Side-chain replacements in a minibinder against HybG

The target is the hydrogenase maturation factor HybG from Escherichia coli O157:H7.

Target sequence: MCIGVPGQVLAVGEDIHQLAQVEVCGIKRDVNIALICEGNPADLLGQWVLVHVGFAMSIIDEDEAKATLDALRQMDYDITSA

Starting binder sequence: SSDKEFLRLLLEFARKEPDPKLVQPIVDALEEIIHELKSNDDYSRYFDLEEVKRYRDAAREEVAEKKAALAQ

Predicted complex (target, then binder):
């Protein structure tokens, strides 16, 4: 069972083919946005996403991201697996 | 489980997306999971190797079909 880990989009490329840079608990990761990008990748800048196995699975708001991070920390979950 | 749902989502995208350049990263991700399963116990908690191979093979077929369609 895999849990998505929240991260904030820091940078995007010009199109859907390019990986986005997402900050996951202080660590910058290259993340594939193809599953959630419906138009201009720039619309994702600053947004929170759930990351799983190098893919952004959904867009979430900041309150959801914080609640999810708190839950993961309580479970002693290794967030580097995202 | 949620890992089976993730694999289904990847393959659903691969089947619906007409551009093979956008589908190829799905194949690459599944190949990476397969490579990790050979040497990384953490991945075996989430994925079954033979199941991931089946999804990888299906995604490869989608890329091949879409490349063939572009050659028309």
């Amino acid at each position: 069972m895999c849990i998505g880990v929240p991260g904030q989009v820091l940078a995007v490329g010009e199109d859907i083919h390019q990986l986005a840079q997402v900050e996951v608990c202080g660590i910058k990761r290259d993340v594939n946005i193809a599953l959630i990008c419906e138009g201009n990748p720039a619309d994702l800048l600053g947004q929170w996403v759930l990351v799983h196995v190098g893919f952004a699975m959904s867009i979430i708001d900041e309150d959801e991201a914080k609640a999810t991070l708190d839950a993961l920390r309580q479970m002693d979950y290794d967030i580097t697996s995202a | 489980s949620s890992d089976k749902e993730f694999l289904r989502l990847l393959l659903e995208f691969a089947r619906k997306e007409p551009d093979p350049k956008l589908v190829q990263p799905i194949v690459d991700a599944l190949e990476e999971i397969i490579h990790e399963l050979k040497s990384n116990d953490d991945y075996s908690r989430y994925f079954d190797l033979e199941e991931v191979k089946r999804y990888r093979d299906a995604a490869r077929e989608e890329v091949a079909e879409k490349k063939a369609a572009l050659a028309q």

Every structure and effect described here is predicted, and none rests on a binding measurement.

1. The starting binder is the first baseline, and it has no reliable placement on HybG from which to read contacts. What happens on changing its loop residue Asp19 to Thr and its helix 2 residue Pro25 to Ser? Prediction: The modelled interaction stays just as poor. The mutant has no dependable pose either, and neither replacement is kept.

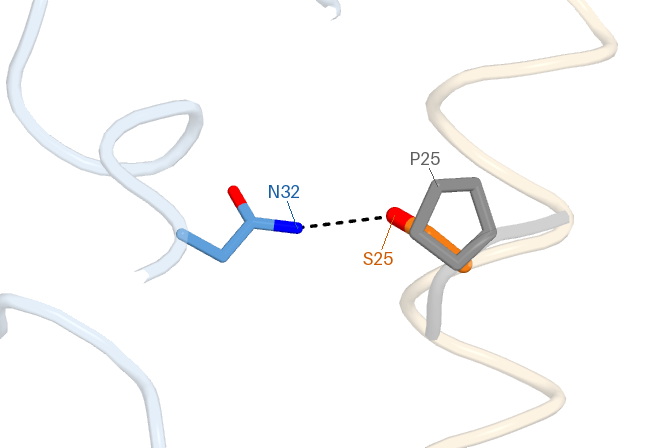
Pro25 to Ser is shown with target Asn32, with the old side chain in gray, the new one in orange and the target residue in blue. In every panel, a dashed line is a polar contact in that particular model; the text follows the consensus of the predictions, so the two can differ.

2. Binder Leu10 lies in helix 1 and Tyr46 in helix 3, both without known partners. What comes of Leu10 to Phe together with Tyr46 to Val? Prediction: The modelled interaction is as poor as before. Adding a ring on one helix and removing one from another leaves the placement uncertain, and the baseline stands.

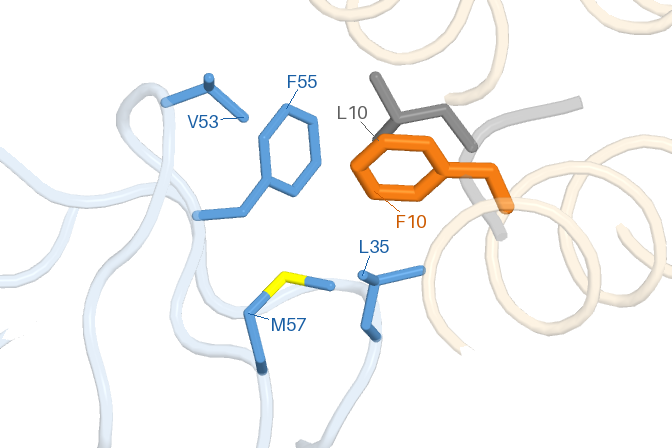
Leu10 to Phe is shown with target Leu35, Val53, Phe55 and Met57.

3. Contacts are likewise unassigned for binder Phe6 in helix 1 and Leu22 in helix 2. How does a mutant with Phe6 to Leu and Leu22 to Asn fare? Prediction: There is no improvement in the modelled interaction. With no trustworthy pose, the result says little about either site, and both replacements are dropped.

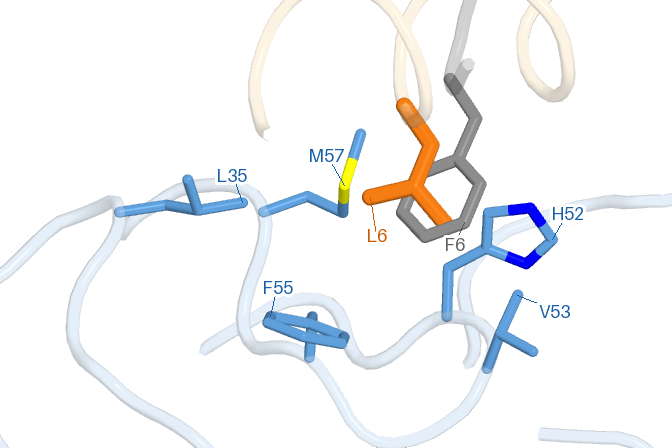
Phe6 to Leu appears with target Leu35, His52, Val53, Phe55 and Met57.

4. At the same two binder positions, what if Phe6 to Leu is paired with Leu22 to Ser? Prediction: Again the modelled interaction is equally poor. The smaller polar side chain at position 22 leaves the pose unresolved, so the starting binder remains the baseline.

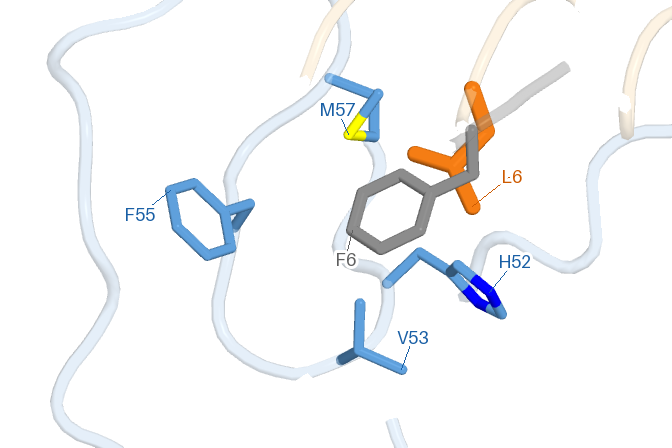
Phe6 to Leu appears with target His52, Val53, Phe55 and Met57.

5. Binder Tyr46 in helix 3 still has no assignable partner. What does Tyr46 to Val do alone? Prediction: The modelled interaction hardly changes. Exchanging the phenol ring for a small branched group yields no reliable placement, and the replacement is set aside.

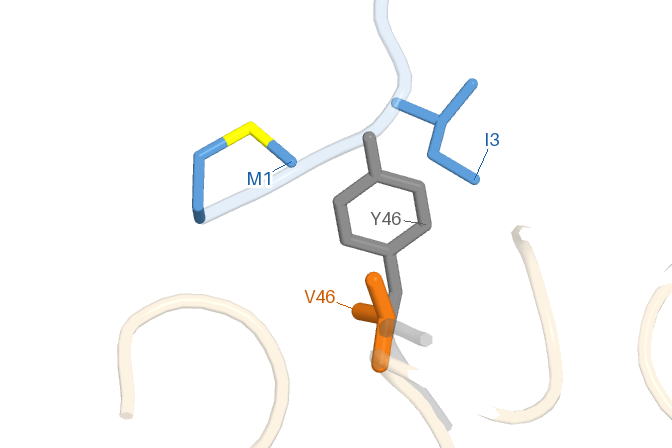
Tyr46 to Val is shown with target Met1 and Ile3, with the old binder laid onto the new pose.

6. Binder Pro25 is a rigid residue in helix 2 whose contacts are undefined in the baseline. What follows from Pro25 to Met? Prediction: The modelled interaction gets slightly stronger. The binder now takes a definite position, with Met25 resting against target Leu19 and Phe55. A flexible nonpolar side chain may help by reaching this hydrophobic surface. The mutant becomes the baseline.

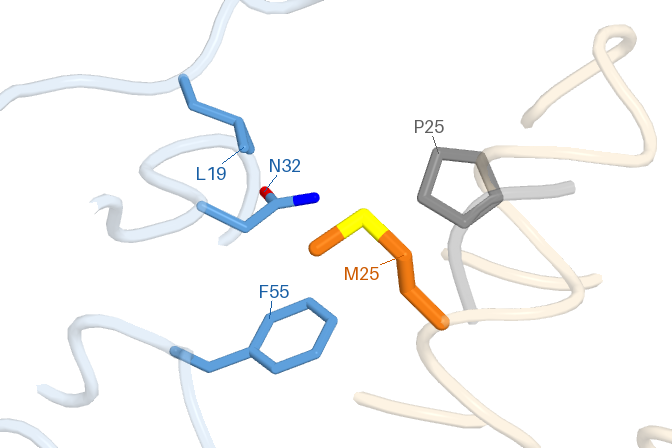
Pro25 to Met is drawn with target Leu19, Asn32 and Phe55.

7. Binder Leu22 in helix 2 lies against target His17, while binder Phe47, in a loop, meets target Ile3 and His52. What is the effect of Leu22 to Tyr with Phe47 to Tyr? Prediction: The modelled interaction becomes far stronger. Both tyrosines keep the old partners, and Tyr47 adds a hydrogen bond to target His52. Elsewhere, binder Phe6 gains contact with target His52, and binder Glu17 with target His17. Binder Ile33 moves from target His52 to Val53, and binder Met25 leaves target Leu19 and Phe55. Tyrosine plausibly suits these histidines because it offers both a flat ring and a hydroxyl, although the gain cannot be assigned to either replacement alone. Both enter the baseline.

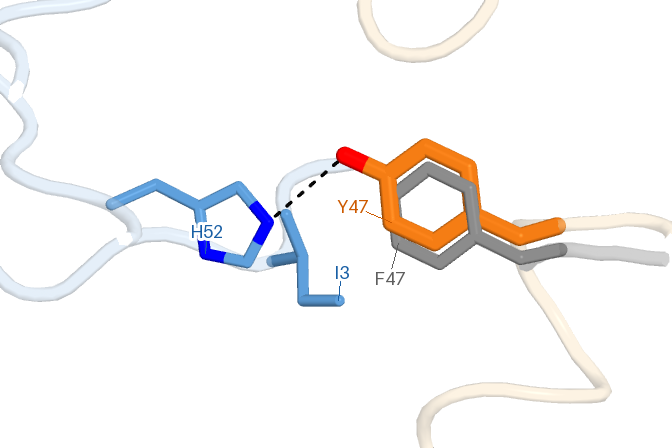
Phe47 to Tyr is drawn with target Ile3 and His52.

8. Binder Tyr22 now rests against target His17. How does the design respond to Tyr22 to His? Prediction: The modelled interaction weakens. His22 still touches target His17 and even forms a hydrogen bond to it, but binder Glu17 loses both its hydrogen bond and its packing there. Binder Tyr43 also leaves target Ile3, while binder Leu9 gains target Leu35. The new bond apparently does not make up for the disturbed contacts, so Tyr22 stays.

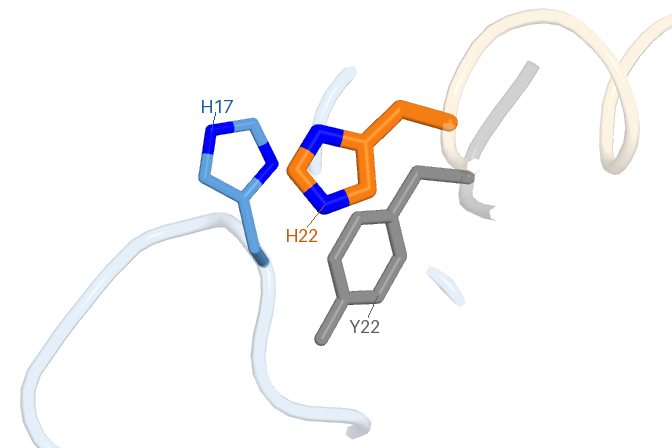
Tyr22 to His is shown with target His17.

9. In helix 3, binder Tyr46 contacts target Met1 and Ile3. What does Tyr46 to Asn do? Prediction: The modelled interaction is about the same. Asn46 keeps only target Ile3, binder Tyr47 loses its contact with that residue, and binder Leu9 picks up target Leu35. A large ring seems dispensable at position 46, and the baseline is unchanged.

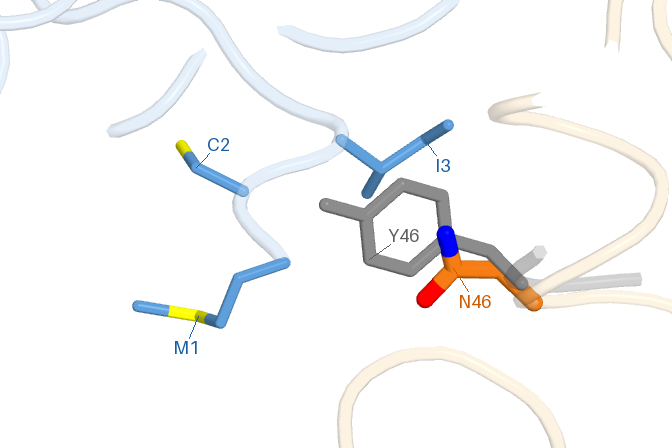
Tyr46 to Asn is shown with target Met1, Cys2 and Ile3.

10. Along binder helix 2, Tyr22 meets target His17 and Met25 meets target Asn32. What results from Tyr22 to Ile plus Met25 to Leu? Prediction: A far weaker modelled interaction results. Ile22 only grazes target His17, and Leu25 scarcely reaches target Phe55. Binder Glu17 loses its hydrogen bond and packing with target His17, and binder Leu10 parts from target Leu35. The looser hold on the histidine is a likely cause, though Leu25 may contribute. Neither replacement is kept.

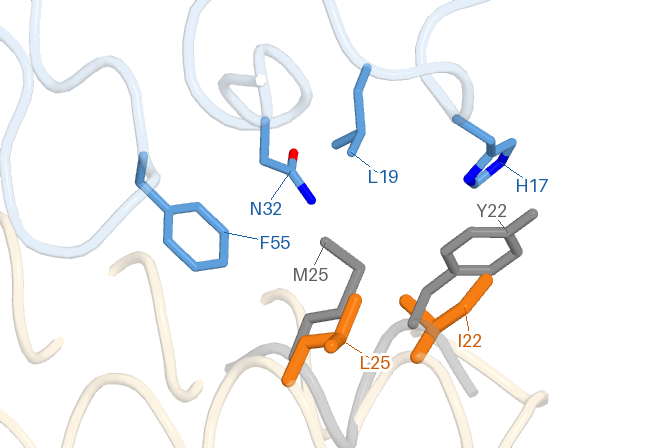
Met25 to Leu and Tyr22 to Ile appear with target His17, Leu19, Asn32 and Phe55.

11. From helix 1, binder Phe6 touches target Leu35, His52, Val53, Phe55 and Met57. What does Phe6 to Leu do on this baseline? Prediction: The modelled interaction gets much weaker. Leu6 retains only target Met57, and new contacts of binder Asp3 with target Ile3 and binder Asp42 with target Met1 do not compensate. The broad ring probably fills a largely hydrophobic site that leucine cannot span. Mutants 3 and 4 presumably hid this cost because their baseline had no settled interface to lose. Phe6 is retained.

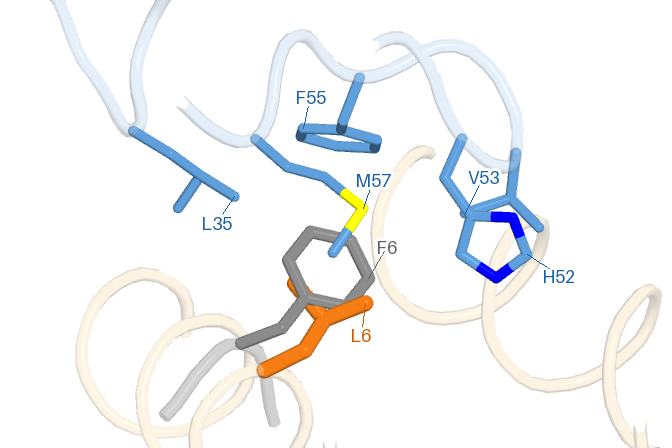
Phe6 to Leu is drawn with target Leu35, His52, Val53, Phe55 and Met57.

12. Binder Met25 in helix 2 touches target Asn32, and binder Tyr43 in helix 3 lies against target Ile3 and His52. What happens with Met25 to Thr and Tyr43 to Ile? Prediction: Little changes in the strength of the modelled interaction. Thr25 brushes target Asn32 and Phe55, and Ile43 has no consistent partner. Binder Leu9 and Asp42 gain target Leu35 and Met1 respectively, while binder Ile33 loses target Val53. Either the old contacts matter little or the new ones offset them. The baseline stands.

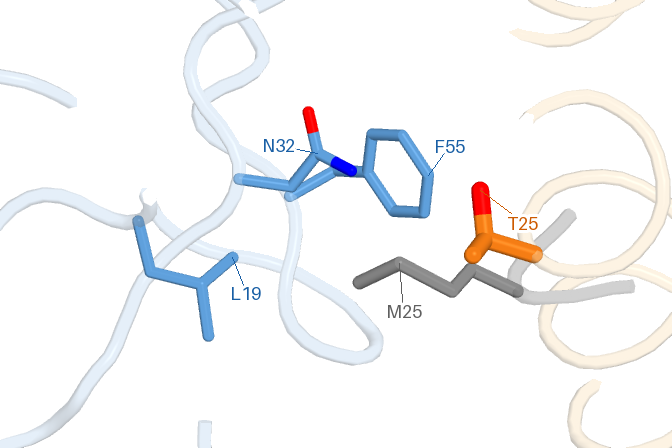
Met25 to Thr is drawn with target Leu19, Asn32 and Phe55.

13. Binder Leu10 in helix 1 meets target Leu35 and Phe55, and binder Ile33 in helix 2 meets target Val53. How do Leu10 to Val and Ile33 to Val fare together? Prediction: The modelled interaction holds roughly steady. Val10 keeps target Leu35, and Val33 skims target His52 and Val53. Binder Tyr43 shifts from target Ile3 to Val53, and binder Asp42 gains target Met1, while binder Glu17 and Ala29 lose packing with target His17 and Val53 respectively. Both sites appear to tolerate a shorter nonpolar side chain, but the baseline stays as it is.

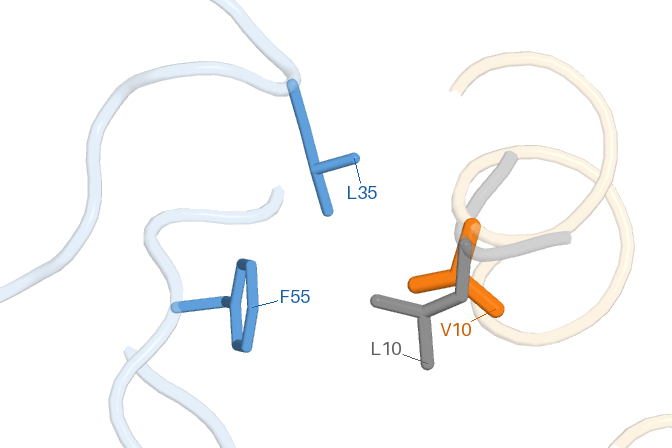
Leu10 to Val is shown with target Leu35 and Phe55.

14. Binder Ser44 in helix 3 makes no lasting contact with HybG. What is the effect of Ser44 to Arg? Prediction: The modelled interaction is essentially unchanged. Arg44 finds no regular partner either, which probably explains why the added charge matters little. Binder Asp42 gains packing and a hydrogen bond with target Tyr77, binder Met25 regains target Leu19, and binder Leu10 loses target Leu35. The replacement is not carried forward.

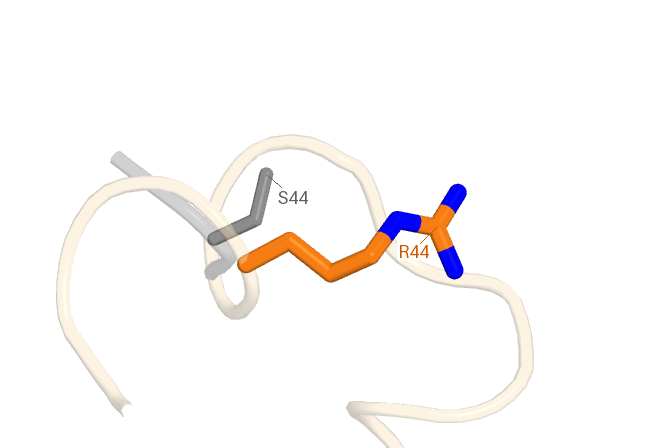
Ser44 to Arg is shown with no target residue near enough to draw.

15. Binder Met25 in helix 2 rests on target Asn32, while binder Asp41 in helix 3 has no stable target contact. What comes of Met25 to Pro with Asp41 to Pro? Prediction: The modelled interaction gets stronger. Pro25, the starting residue, now sits against target Phe55, binder Leu9 gains target Leu35, and Pro41 has no consistent partner. The contacts do not clearly explain the gain. Proline may steady the start of helix 3, or its compact ring may suit position 25 now that Tyr22 and Tyr47 are present, although methionine was slightly favored without them. The two effects cannot be separated, and both replacements enter the baseline.

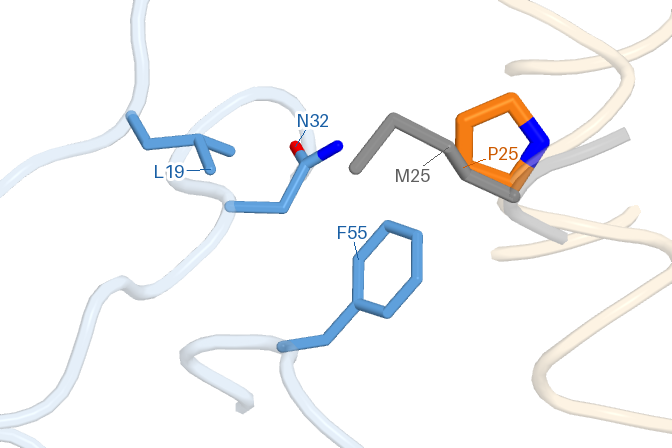
Met25 to Pro appears with target Leu19, Asn32 and Phe55.

16. In binder helix 2, Tyr22 contacts target His17 and Ile33 contacts target Val53. What follows from Tyr22 to Thr with Ile33 to Val? Prediction: The modelled interaction weakens greatly. Thr22 touches target His17 and forms a hydrogen bond to it, but binder Glu17 loses its own bond there, and Val33 hardly reaches target Val53. Binder Leu9 and Pro25 also part from target Leu35 and Phe55 respectively. Since Val33 is tolerated in mutant 13, the loss of tyrosine's large ring is the likelier cause. Neither replacement is kept.

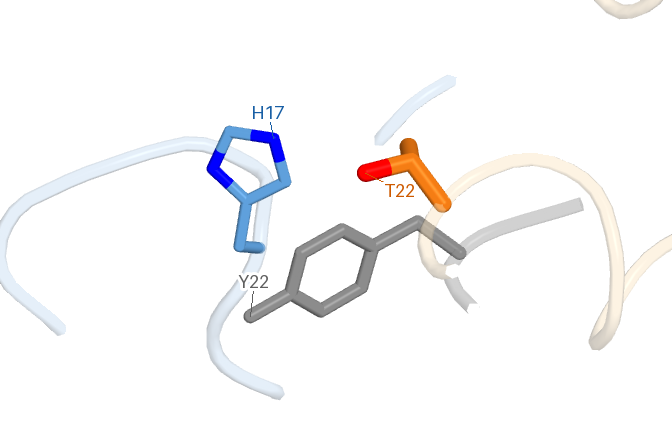
Tyr22 to Thr appears with target His17.

The best design in the series is mutant 15, whose modelled interaction is far stronger than that of the starting binder and whose interface is predicted with confidence. It differs from the start by Leu22 to Tyr, Asp41 to Pro and Phe47 to Tyr.

Final binder sequence: SSDKEFLRLLLEFARKEPDPKYVQPIVDALEEIIHELKSNPDYSRYYDLEEVKRYRDAAREEVAEKKAALAQ

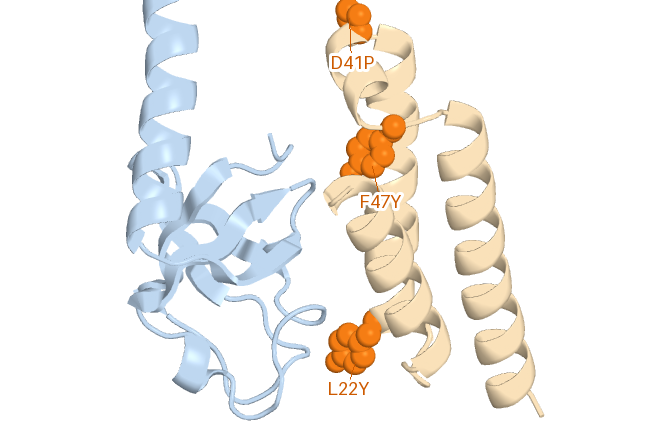
The whole final complex is shown with the target in pale blue, the binder in pale orange and the side chains that differ from the start as orange spheres.

The predictions favor a binder that covers the hydrophobic surface formed by HybG's Leu35, Val53, Phe55 and Met57, with an aromatic ring at binder position 6 as the anchor. Nonpolar binder side chains complete the cover: Leu9, Leu10 and Phe13 on target Leu35, Pro25 and Ile26 on target Phe55, and Ala29 and Ile33 on target Val53.

They also favor tyrosines facing the target's histidines. Binder Tyr22 lies against target His17 while binder Glu17 supplies the hydrogen bond. Binder Tyr47 meets target Ile3 and His52 and bonds to the latter, though its separate contribution is untested. Prolines at binder positions 25 and 41 are favored as a pair in this setting, while positions 10, 33, 43, 44 and 46 appear more forgiving.

The changes to avoid, according to the predictions, are shrinking binder Phe6 to leucine and exchanging binder Tyr22 for a smaller side chain. Every mutant that gives up Tyr22 also loses the bond from binder Glu17 to target His17 and has a weaker modelled interaction, even when the new residue makes a hydrogen bond of its own.